Client: How does the starting nanobody sit on its target, a DUF427 domain-containing protein?

Target: MTQTGEKLTIRDARTGRTIAEARADQYQKVEGNWYIDPAAVEQRVLKTTAHEYRCPYKGRCFYVDFEDGGDRTERVAWIYDDPKPGWEHIKGQYGFYAGETAAKFGKTREDARP

Starting nanobody: QVQLVESGGGLVQPGGSLRLSCAASGFTIRRYYMGWFRQDPGKEREFVAALFRFSRGTAYADSVKGRFTISRDNAKNTLYLQMNNPKPEDTAVYYCARITVTGSLSSVSNVDYWGQGTQVTVSS

Computed backbone of the complex, before any changes:
Amino acid sequence: MTQTGEKLTIRDARTGRTIAEARADQYQKVEGNWYIDPAAVEQRVLKTTAHEYRCPYKGRCFYVDFEDGGDRTERVAWIYDDPKPGWEHIKGQYGFYAGETAAKFGKTREDARP
Amino acid sequence: QVQLVESGGGLVQPGGSLRLSCAASGFTIRRYYMGWFRQDPGKEREFVAALFRFSRGTAYADSVKGRFTISRDNAKNTLYLQMNNPKPEDTAVYYCARITVTGSLSSVSNVDYWGQGTQVTVSS
Repeated sequence: MTQTGEKLTIRDARTGRTIAEARADQYQKVEGNWYIDPAAVEQRVLKTTAHEYRCPYKGRCFYVDFEDGGDRTERVAWIYDDPKPGWEHIKGQYGFYAGETAAKFGKTREDARP
Repeated sequence: QVQLVESGGGLVQPGGSLRLSCAASGFTIRRYYMGWFRQDPGKEREFVAALFRFSRGTAYADSVKGRFTISRDNAKNTLYLQMNNPKPEDTAVYYCARITVTGSLSSVSNVDYWGQGTQVTVSS
């Protein structure tokens, strides 16, 4: 991604409401998934849950739900708050499925392509 | 063409200091994850430090935290490693690296360009 590259927009798949709008310097693609800075995420519609996943390489993450005006979509994102050594660059970013994987799981969709 | 050229290696006393430089050409270093790795003869290269693209942060191997500092000078397109309080165990060839963001920062498989290396010897 270049500094003048595409804006990345992530939407809740059920409602079409915006979850993230990120400039090229606010996101990265790591192992095929988007990782987006909190400043580019609409945190008011996201609820971090106690539901965790333990990646053997990256460590523990918590799943994040979309919740807005009575609408709820589970596991639209995840967050690694204390990743294992070597993964410091994703610490505190919101993880999202990308491209075909996002379409397969049906939780989010993106307006911009990488 | 992408090139990374290290300099500043040499002999240093324990407790002293040394600054390594890596002059980059063919790309703008502030837009990439950059790092330093080091290697003893007959061993695999090991991660030392990474400087994240833009002003996002840094990462260090546990063995060098608090002693080494990675930085860059954007005007000179140059990466630095400030080595304070070096120990005999820091003796190695030090390599400048451009790291891809596709995986772990510390994996050599995620380095797409290496420098030629500069020898650092810490007297025992």

Consultant: Numbering each chain sequentially, binder CDR3 residues 102 to 105 hydrogen-bond to target Glu31, Gly86 and His89, largely through backbone. Binder Tyr33 bonds to target Gln28 and, with binder Phe52, rests against target His89. In CDR2, Arg53 bonds to the target's Tyr27 backbone and Arg56 pairs with its Asp37. All structures and binding outcomes here are predictions, with no measurements behind them.

Client: Is binder serine 106 to arginine a gain-of-affinity mutation?

Consultant: Yes, predicted affinity improves. Serine only grazes target Gly86, while arginine lies along Pro85 and Gly86 and forms a salt bridge with Glu88. Reach and positive charge probably both help. This variant becomes the reference, the design that further mutations build on and are compared with.

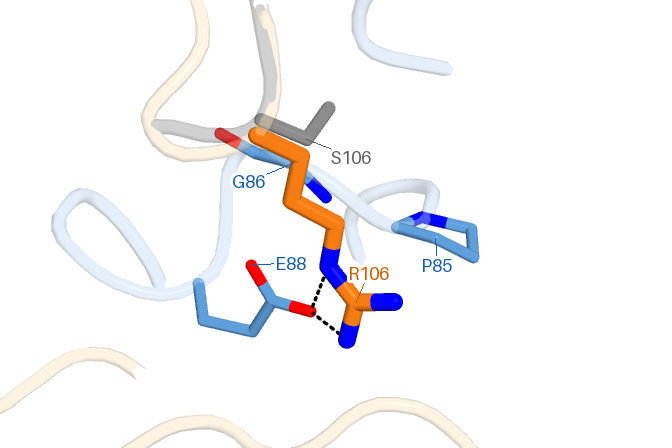
Serine 106 (old side chain, gray) to arginine (new, orange), with target Pro85, Gly86 and Glu88 in blue. These views use one predicted model apiece and draw its polar contacts as dashes; some don't hold up in repeat predictions, and the text doesn't count them.

Client: Does the phenylalanine 54 to leucine variant lose affinity?

Consultant: No, predicted affinity is about the same. Either side chain in this CDR2 position leans on target Asp25, so the ring seems dispensable. The reference keeps phenylalanine.

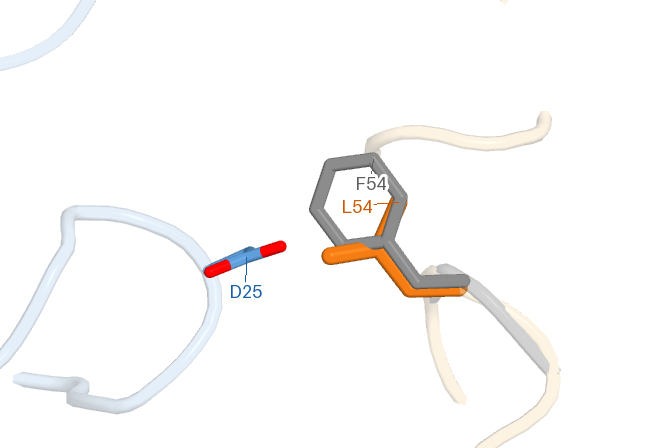
Phenylalanine 54 to leucine, beside target Asp25.

Client: Is the interaction likely to be reinforced by serine 104 to alanine with leucine 105 to lysine?

Consultant: No, it is predicted to be severely undermined, and the variant cannot be placed reliably on the target. Alanine lacks the hydroxyl that bonds to target Gly86, and lysine puts a charge where leucine meets target His89. Either could be responsible.

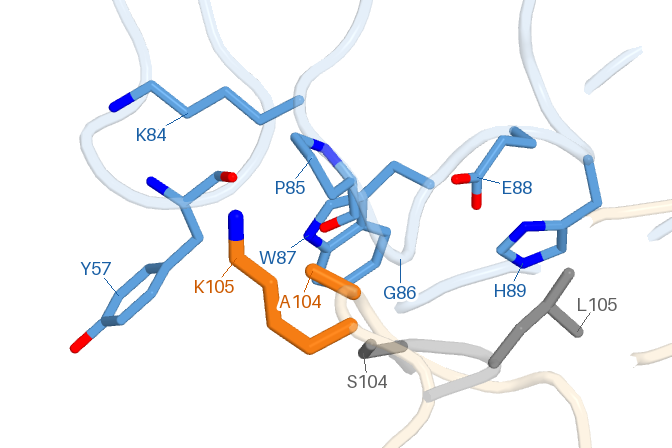
Serine 104 to alanine and leucine 105 to lysine, overlaid on the earlier pose near target Gly86, Trp87 and His89.

Client: Do threonine 102 to serine and leucine 105 to isoleucine together gain affinity?

Consultant: Yes, modelled affinity improves. Both keep their backbone bonds, to target Glu31 and Gly86 respectively, and isoleucine nestles against Gly86 as well as His89. A snugger fit is plausible, but neither mutation can take the credit alone. Both enter the reference.

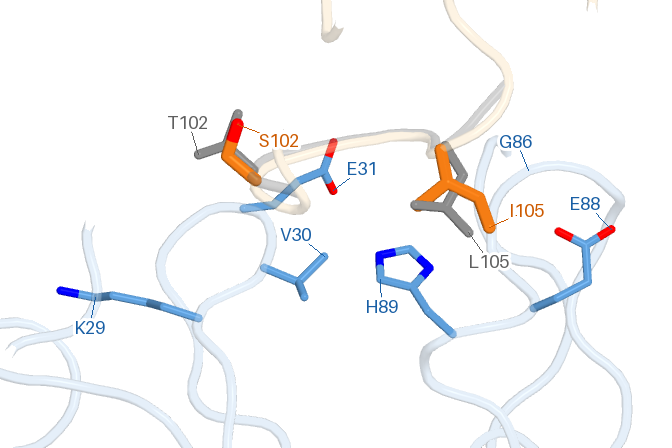
Threonine 102 to serine and leucine 105 to isoleucine, with target Glu31, Gly86 and His89.

Client: Does serine 104 to glutamate cost affinity?

Consultant: Yes, predicted affinity falls. Serine touches target Gly86 and Trp87 and hydrogen-bonds to the Gly86 backbone; glutamate retains only the Trp87 contact. A short hydroxyl probably suits this loop better than a long carboxylate, so serine stays.

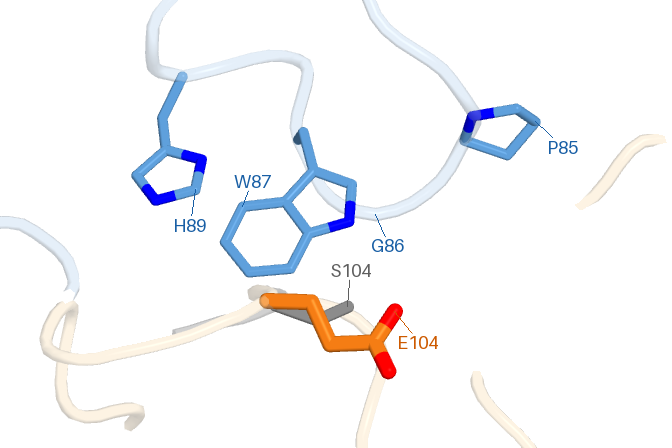
Serine 104 to glutamate, near target Gly86 and Trp87.

Client: Is binding likely to be reinforced by arginine 56 to tryptophan?

Consultant: No, likely undermined. Tryptophan keeps a hydrogen bond to the target's Asp25 backbone and spreads across Asp25 through Gln28, but gives up the salt bridge to Asp37. On this acidic patch, charge seems worth more than coverage.

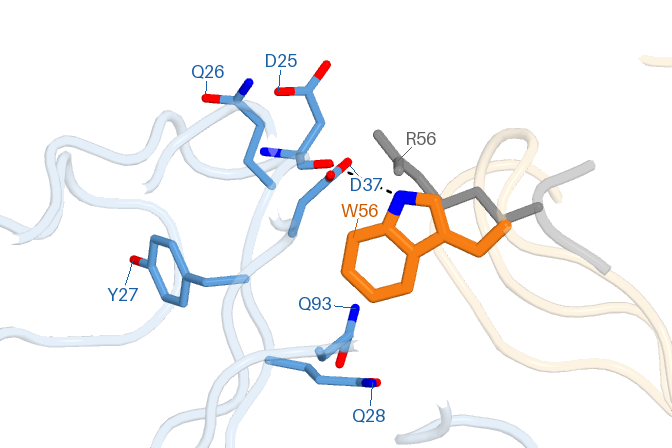
Arginine 56 to tryptophan, with target Asp25 through Gln28 and Asp37.

Client: Is glycine 103 to isoleucine a gain-of-affinity mutation?

Consultant: No, it sharply reduces predicted affinity. Glycine's backbone bonds to target His89, whereas isoleucine loses that bond and merely brushes Glu31, Trp87 and His89. A branched side chain probably keeps the loop from approaching closely.

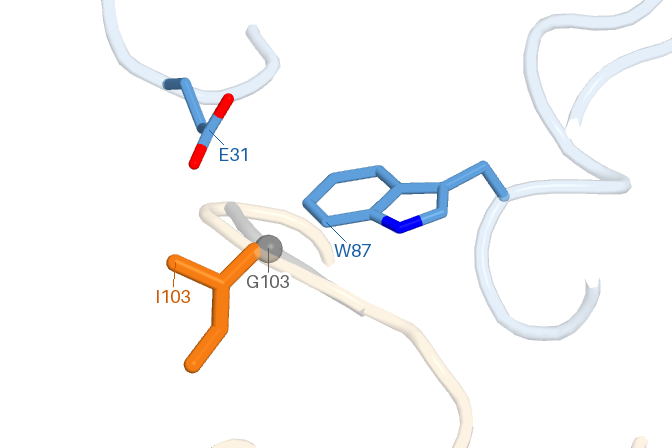
Glycine 103 to isoleucine, near target Glu31 and Trp87.

Client: Does the phenylalanine 52 to asparagine variant lose affinity?

Consultant: Yes, in the prediction it does. The ring rests on target Glu88 and His89, while the small, polar asparagine makes no lasting contact. Binder Tyr33 also loses its bond to target Gln28, and binder Arg56 trades the target's Asp25 backbone for that of Lys91, suggesting a shifted interface.

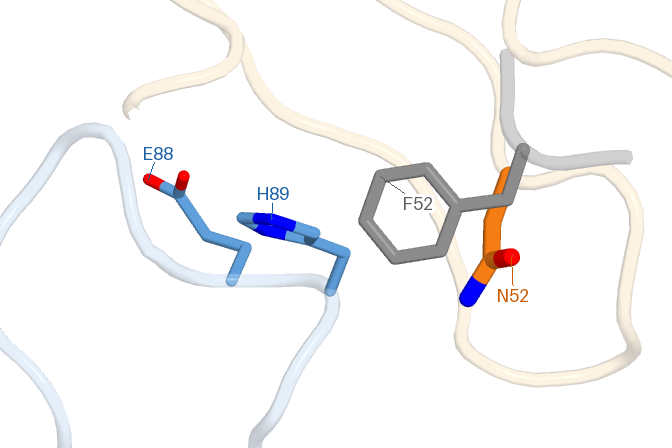
Phenylalanine 52 to asparagine, with target Glu88 and His89.

Client: Would phenylalanine 52 to leucine reinforce the interaction?

Consultant: No, it would likely weaken it. Leucine reaches target His89 but not Glu88, and binder Val101 stops resting on His89. Hydrophobicity alone seems insufficient without the broad, flat ring. Phenylalanine stays.

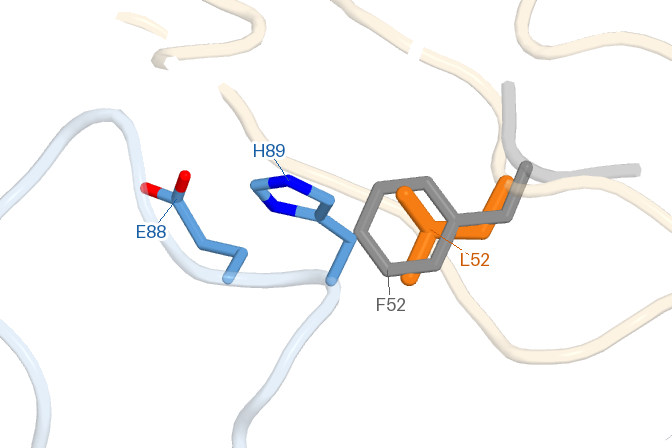
Phenylalanine 52 to leucine, with target Glu88 and His89.

Client: Does valine 101 to proline raise affinity?

Consultant: Yes, computed affinity improves. Proline keeps the backbone bond to target His89, though it loses valine's side-chain contact there, and binder Arg56 gains a salt bridge to target Asp25. Proline restricts backbone motion, so it may hold CDR3 in a suitable shape. This is the new reference.

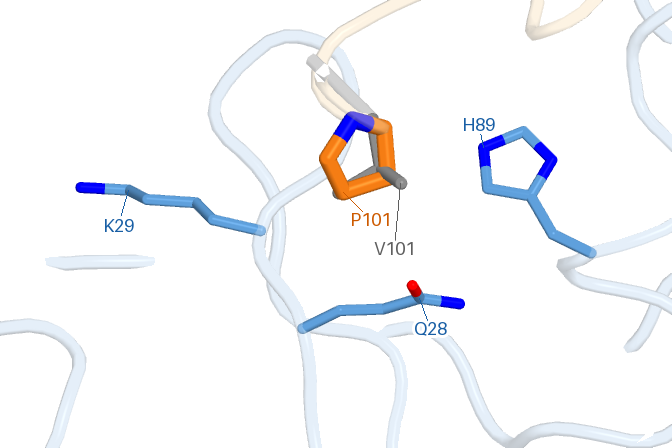
Valine 101 to proline, near target Gln28, Lys29 and His89.

Client: Is affinity lost with tyrosine 33 to histidine plus proline 101 to leucine?

Consultant: Yes, the predicted loss is large. Histidine preserves tyrosine's contacts with target Gln28 and His89. Leucine drops the backbone bond to His89 and only skims target Lys29 and Val30, while binder Arg56 loses its Asp25 salt bridge. That points toward position 101, without clearing histidine.

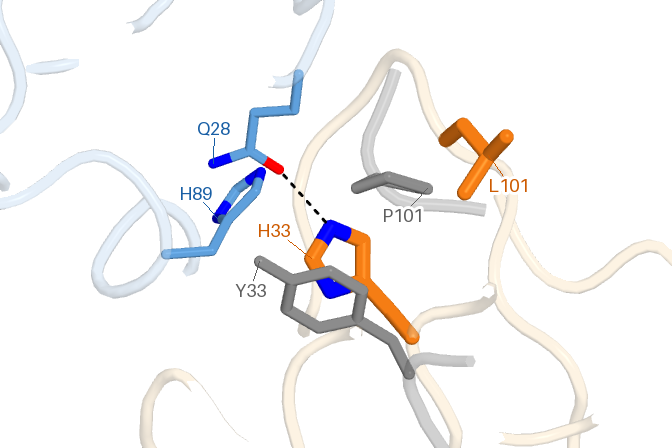
Tyrosine 33 to histidine and proline 101 to leucine, with target Gln28 and His89.

Client: Is the interaction likely to be reinforced by phenylalanine 54 to glutamine?

Consultant: No, likely left much as is. Glutamine hardly reaches target Asp25, and the binder loses both Arg56's salt bridge to Asp25 and Ser104's bond to Gly86. The contacts don't explain why this costs so little, but position 54 again looks tolerant. The reference stands.

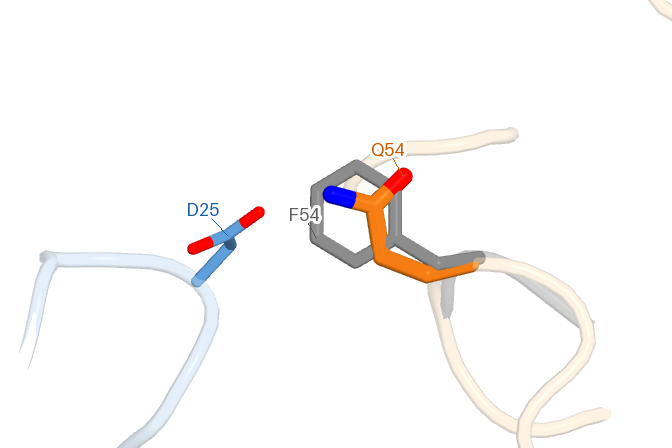
Phenylalanine 54 to glutamine, beside target Asp25.

Client: Do phenylalanine 52 to tyrosine and serine 102 to threonine together gain affinity?

Consultant: No, predicted affinity drops steeply. Tyrosine keeps the ring contacts and adds hydrogen bonds to the target's Glu88 and His89 backbone, while threonine retains the backbone bond to Glu31. These contacts don't account for the drop, and neither mutation can be singled out.

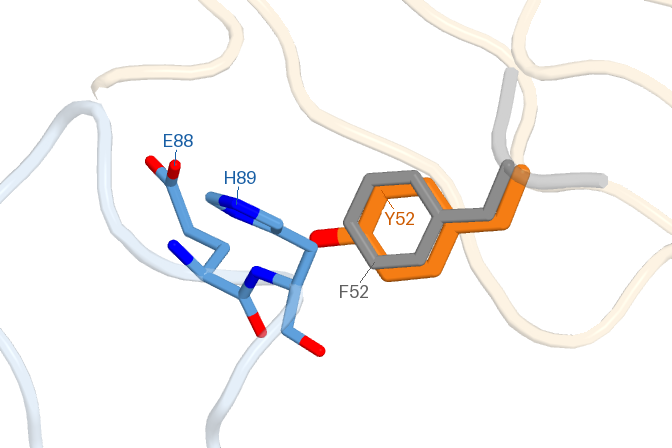
Phenylalanine 52 to tyrosine, with target Glu88 and His89.

Client: Does the serine 104 to tyrosine variant lose affinity?

Consultant: Yes, heavily in the model. Tyrosine still lies against target Gly86 and Trp87, but without serine's hydrogen bond. Binder Pro101 loses its backbone bond to His89 and Arg56 its salt bridge to Asp25, so the added bulk may disturb the wider fit.

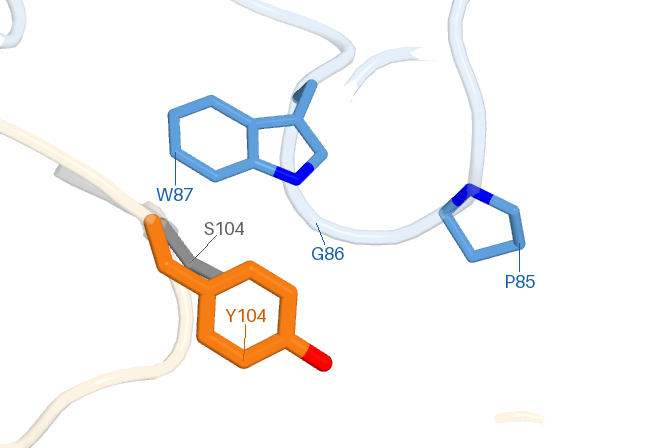
Serine 104 to tyrosine, with target Pro85, Gly86 and Trp87.

Client: Is binding likely to be reinforced by serine 104 to tryptophan?

Consultant: No, likely much weakened. Tryptophan touches target Gly86 and Trp87 and hydrogen-bonds to the Pro85 backbone instead of Gly86; binder Arg56 again loses its Asp25 salt bridge. Since a replacement bond brings no rescue, size is the likelier problem.

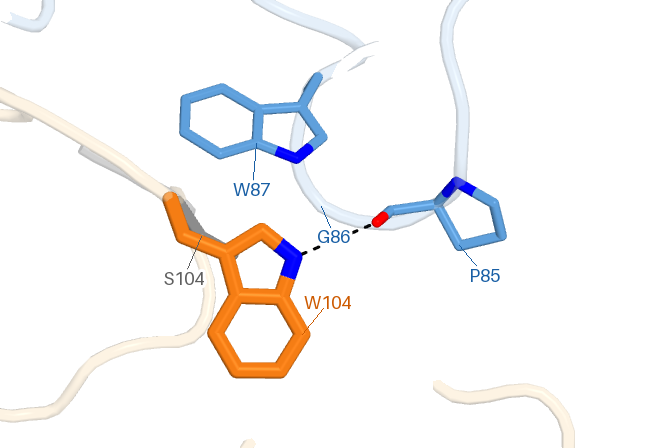
Serine 104 to tryptophan, with target Pro85, Gly86 and Trp87.

Client: Is serine 104 to methionine with arginine 106 to glutamate a gain-of-affinity pair?

Consultant: No, computed affinity falls a long way. Methionine touches only target Trp87, and glutamate makes no sustained contact, perhaps repelled by target Glu88. Around target Asp25, binder Arg31 and Arg53 move in as Arg56 lets go. Both mutations may contribute, and neither is kept.

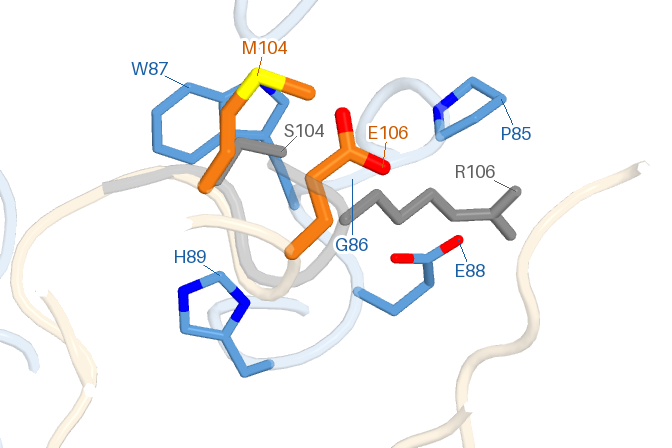
Serine 104 to methionine and arginine 106 to glutamate, with target Pro85 through His89.

Client: Does arginine 106 back to serine lose affinity?

Consultant: Yes, predicted affinity is lost. The salt bridge to target Glu88 and the Pro85 contact disappear, serine just skirts Gly86, and binder Ser104 sits less closely against Gly86. Arginine's benefit apparently persists alongside the later mutations, so it stays.

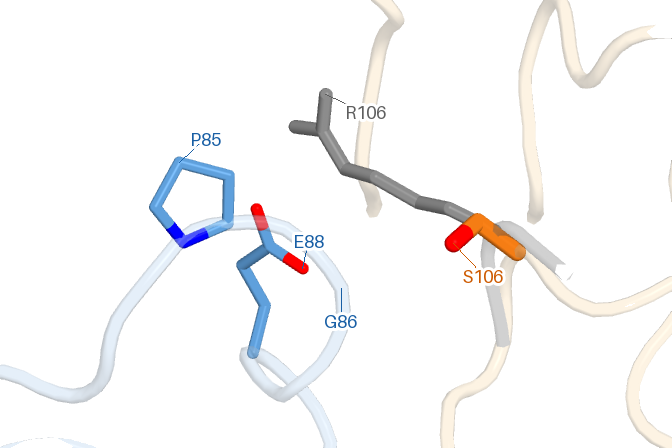
Arginine 106 to serine, with target Pro85, Gly86 and Glu88.

Client: Which design comes out best overall?

Consultant: The reference carrying Pro101, Ser102, Ile105 and Arg106. Its interface is confidently modelled, and it is predicted to bind far better than the starting nanobody.

Final nanobody: QVQLVESGGGLVQPGGSLRLSCAASGFTIRRYYMGWFRQDPGKEREFVAALFRFSRGTAYADSVKGRFTISRDNAKNTLYLQMNNPKPEDTAVYYCARITPSGSIRSVSNVDYWGQGTQVTVSS

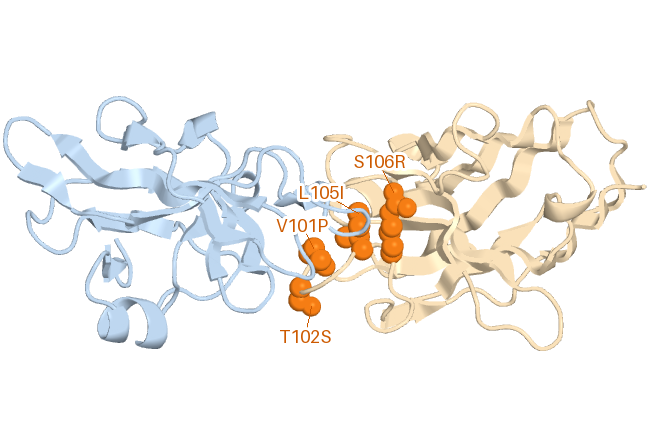
The whole final complex, with the target pale blue, the binder pale orange and the side chains that differ from the start as orange spheres.

Client: What does this target want from a binder?

Consultant: The predictions favor a CDR3 that hugs target Pro85 through His89 and bonds to Glu31, backbone to backbone. On the binder, that means proline at 101, glycine at 103 and a small serine at 104, with Ser102 and hydrophobic Ile105 supported as a pair. They favor arginines at 56 and 106, facing target Asp25 and Asp37 on one side and Glu88 on the other, and phenylalanine at 52 against Glu88 and His89. Binder Tyr33 is worth keeping, though it is never varied alone, while position 54 accepts leucine or glutamine.

They argue against bulk at 103 or 104, an acidic residue at 104, smaller side chains at 52, and giving up either arginine. Extra contacts alone are a poor guide: close fit and complementary charge appear to matter more.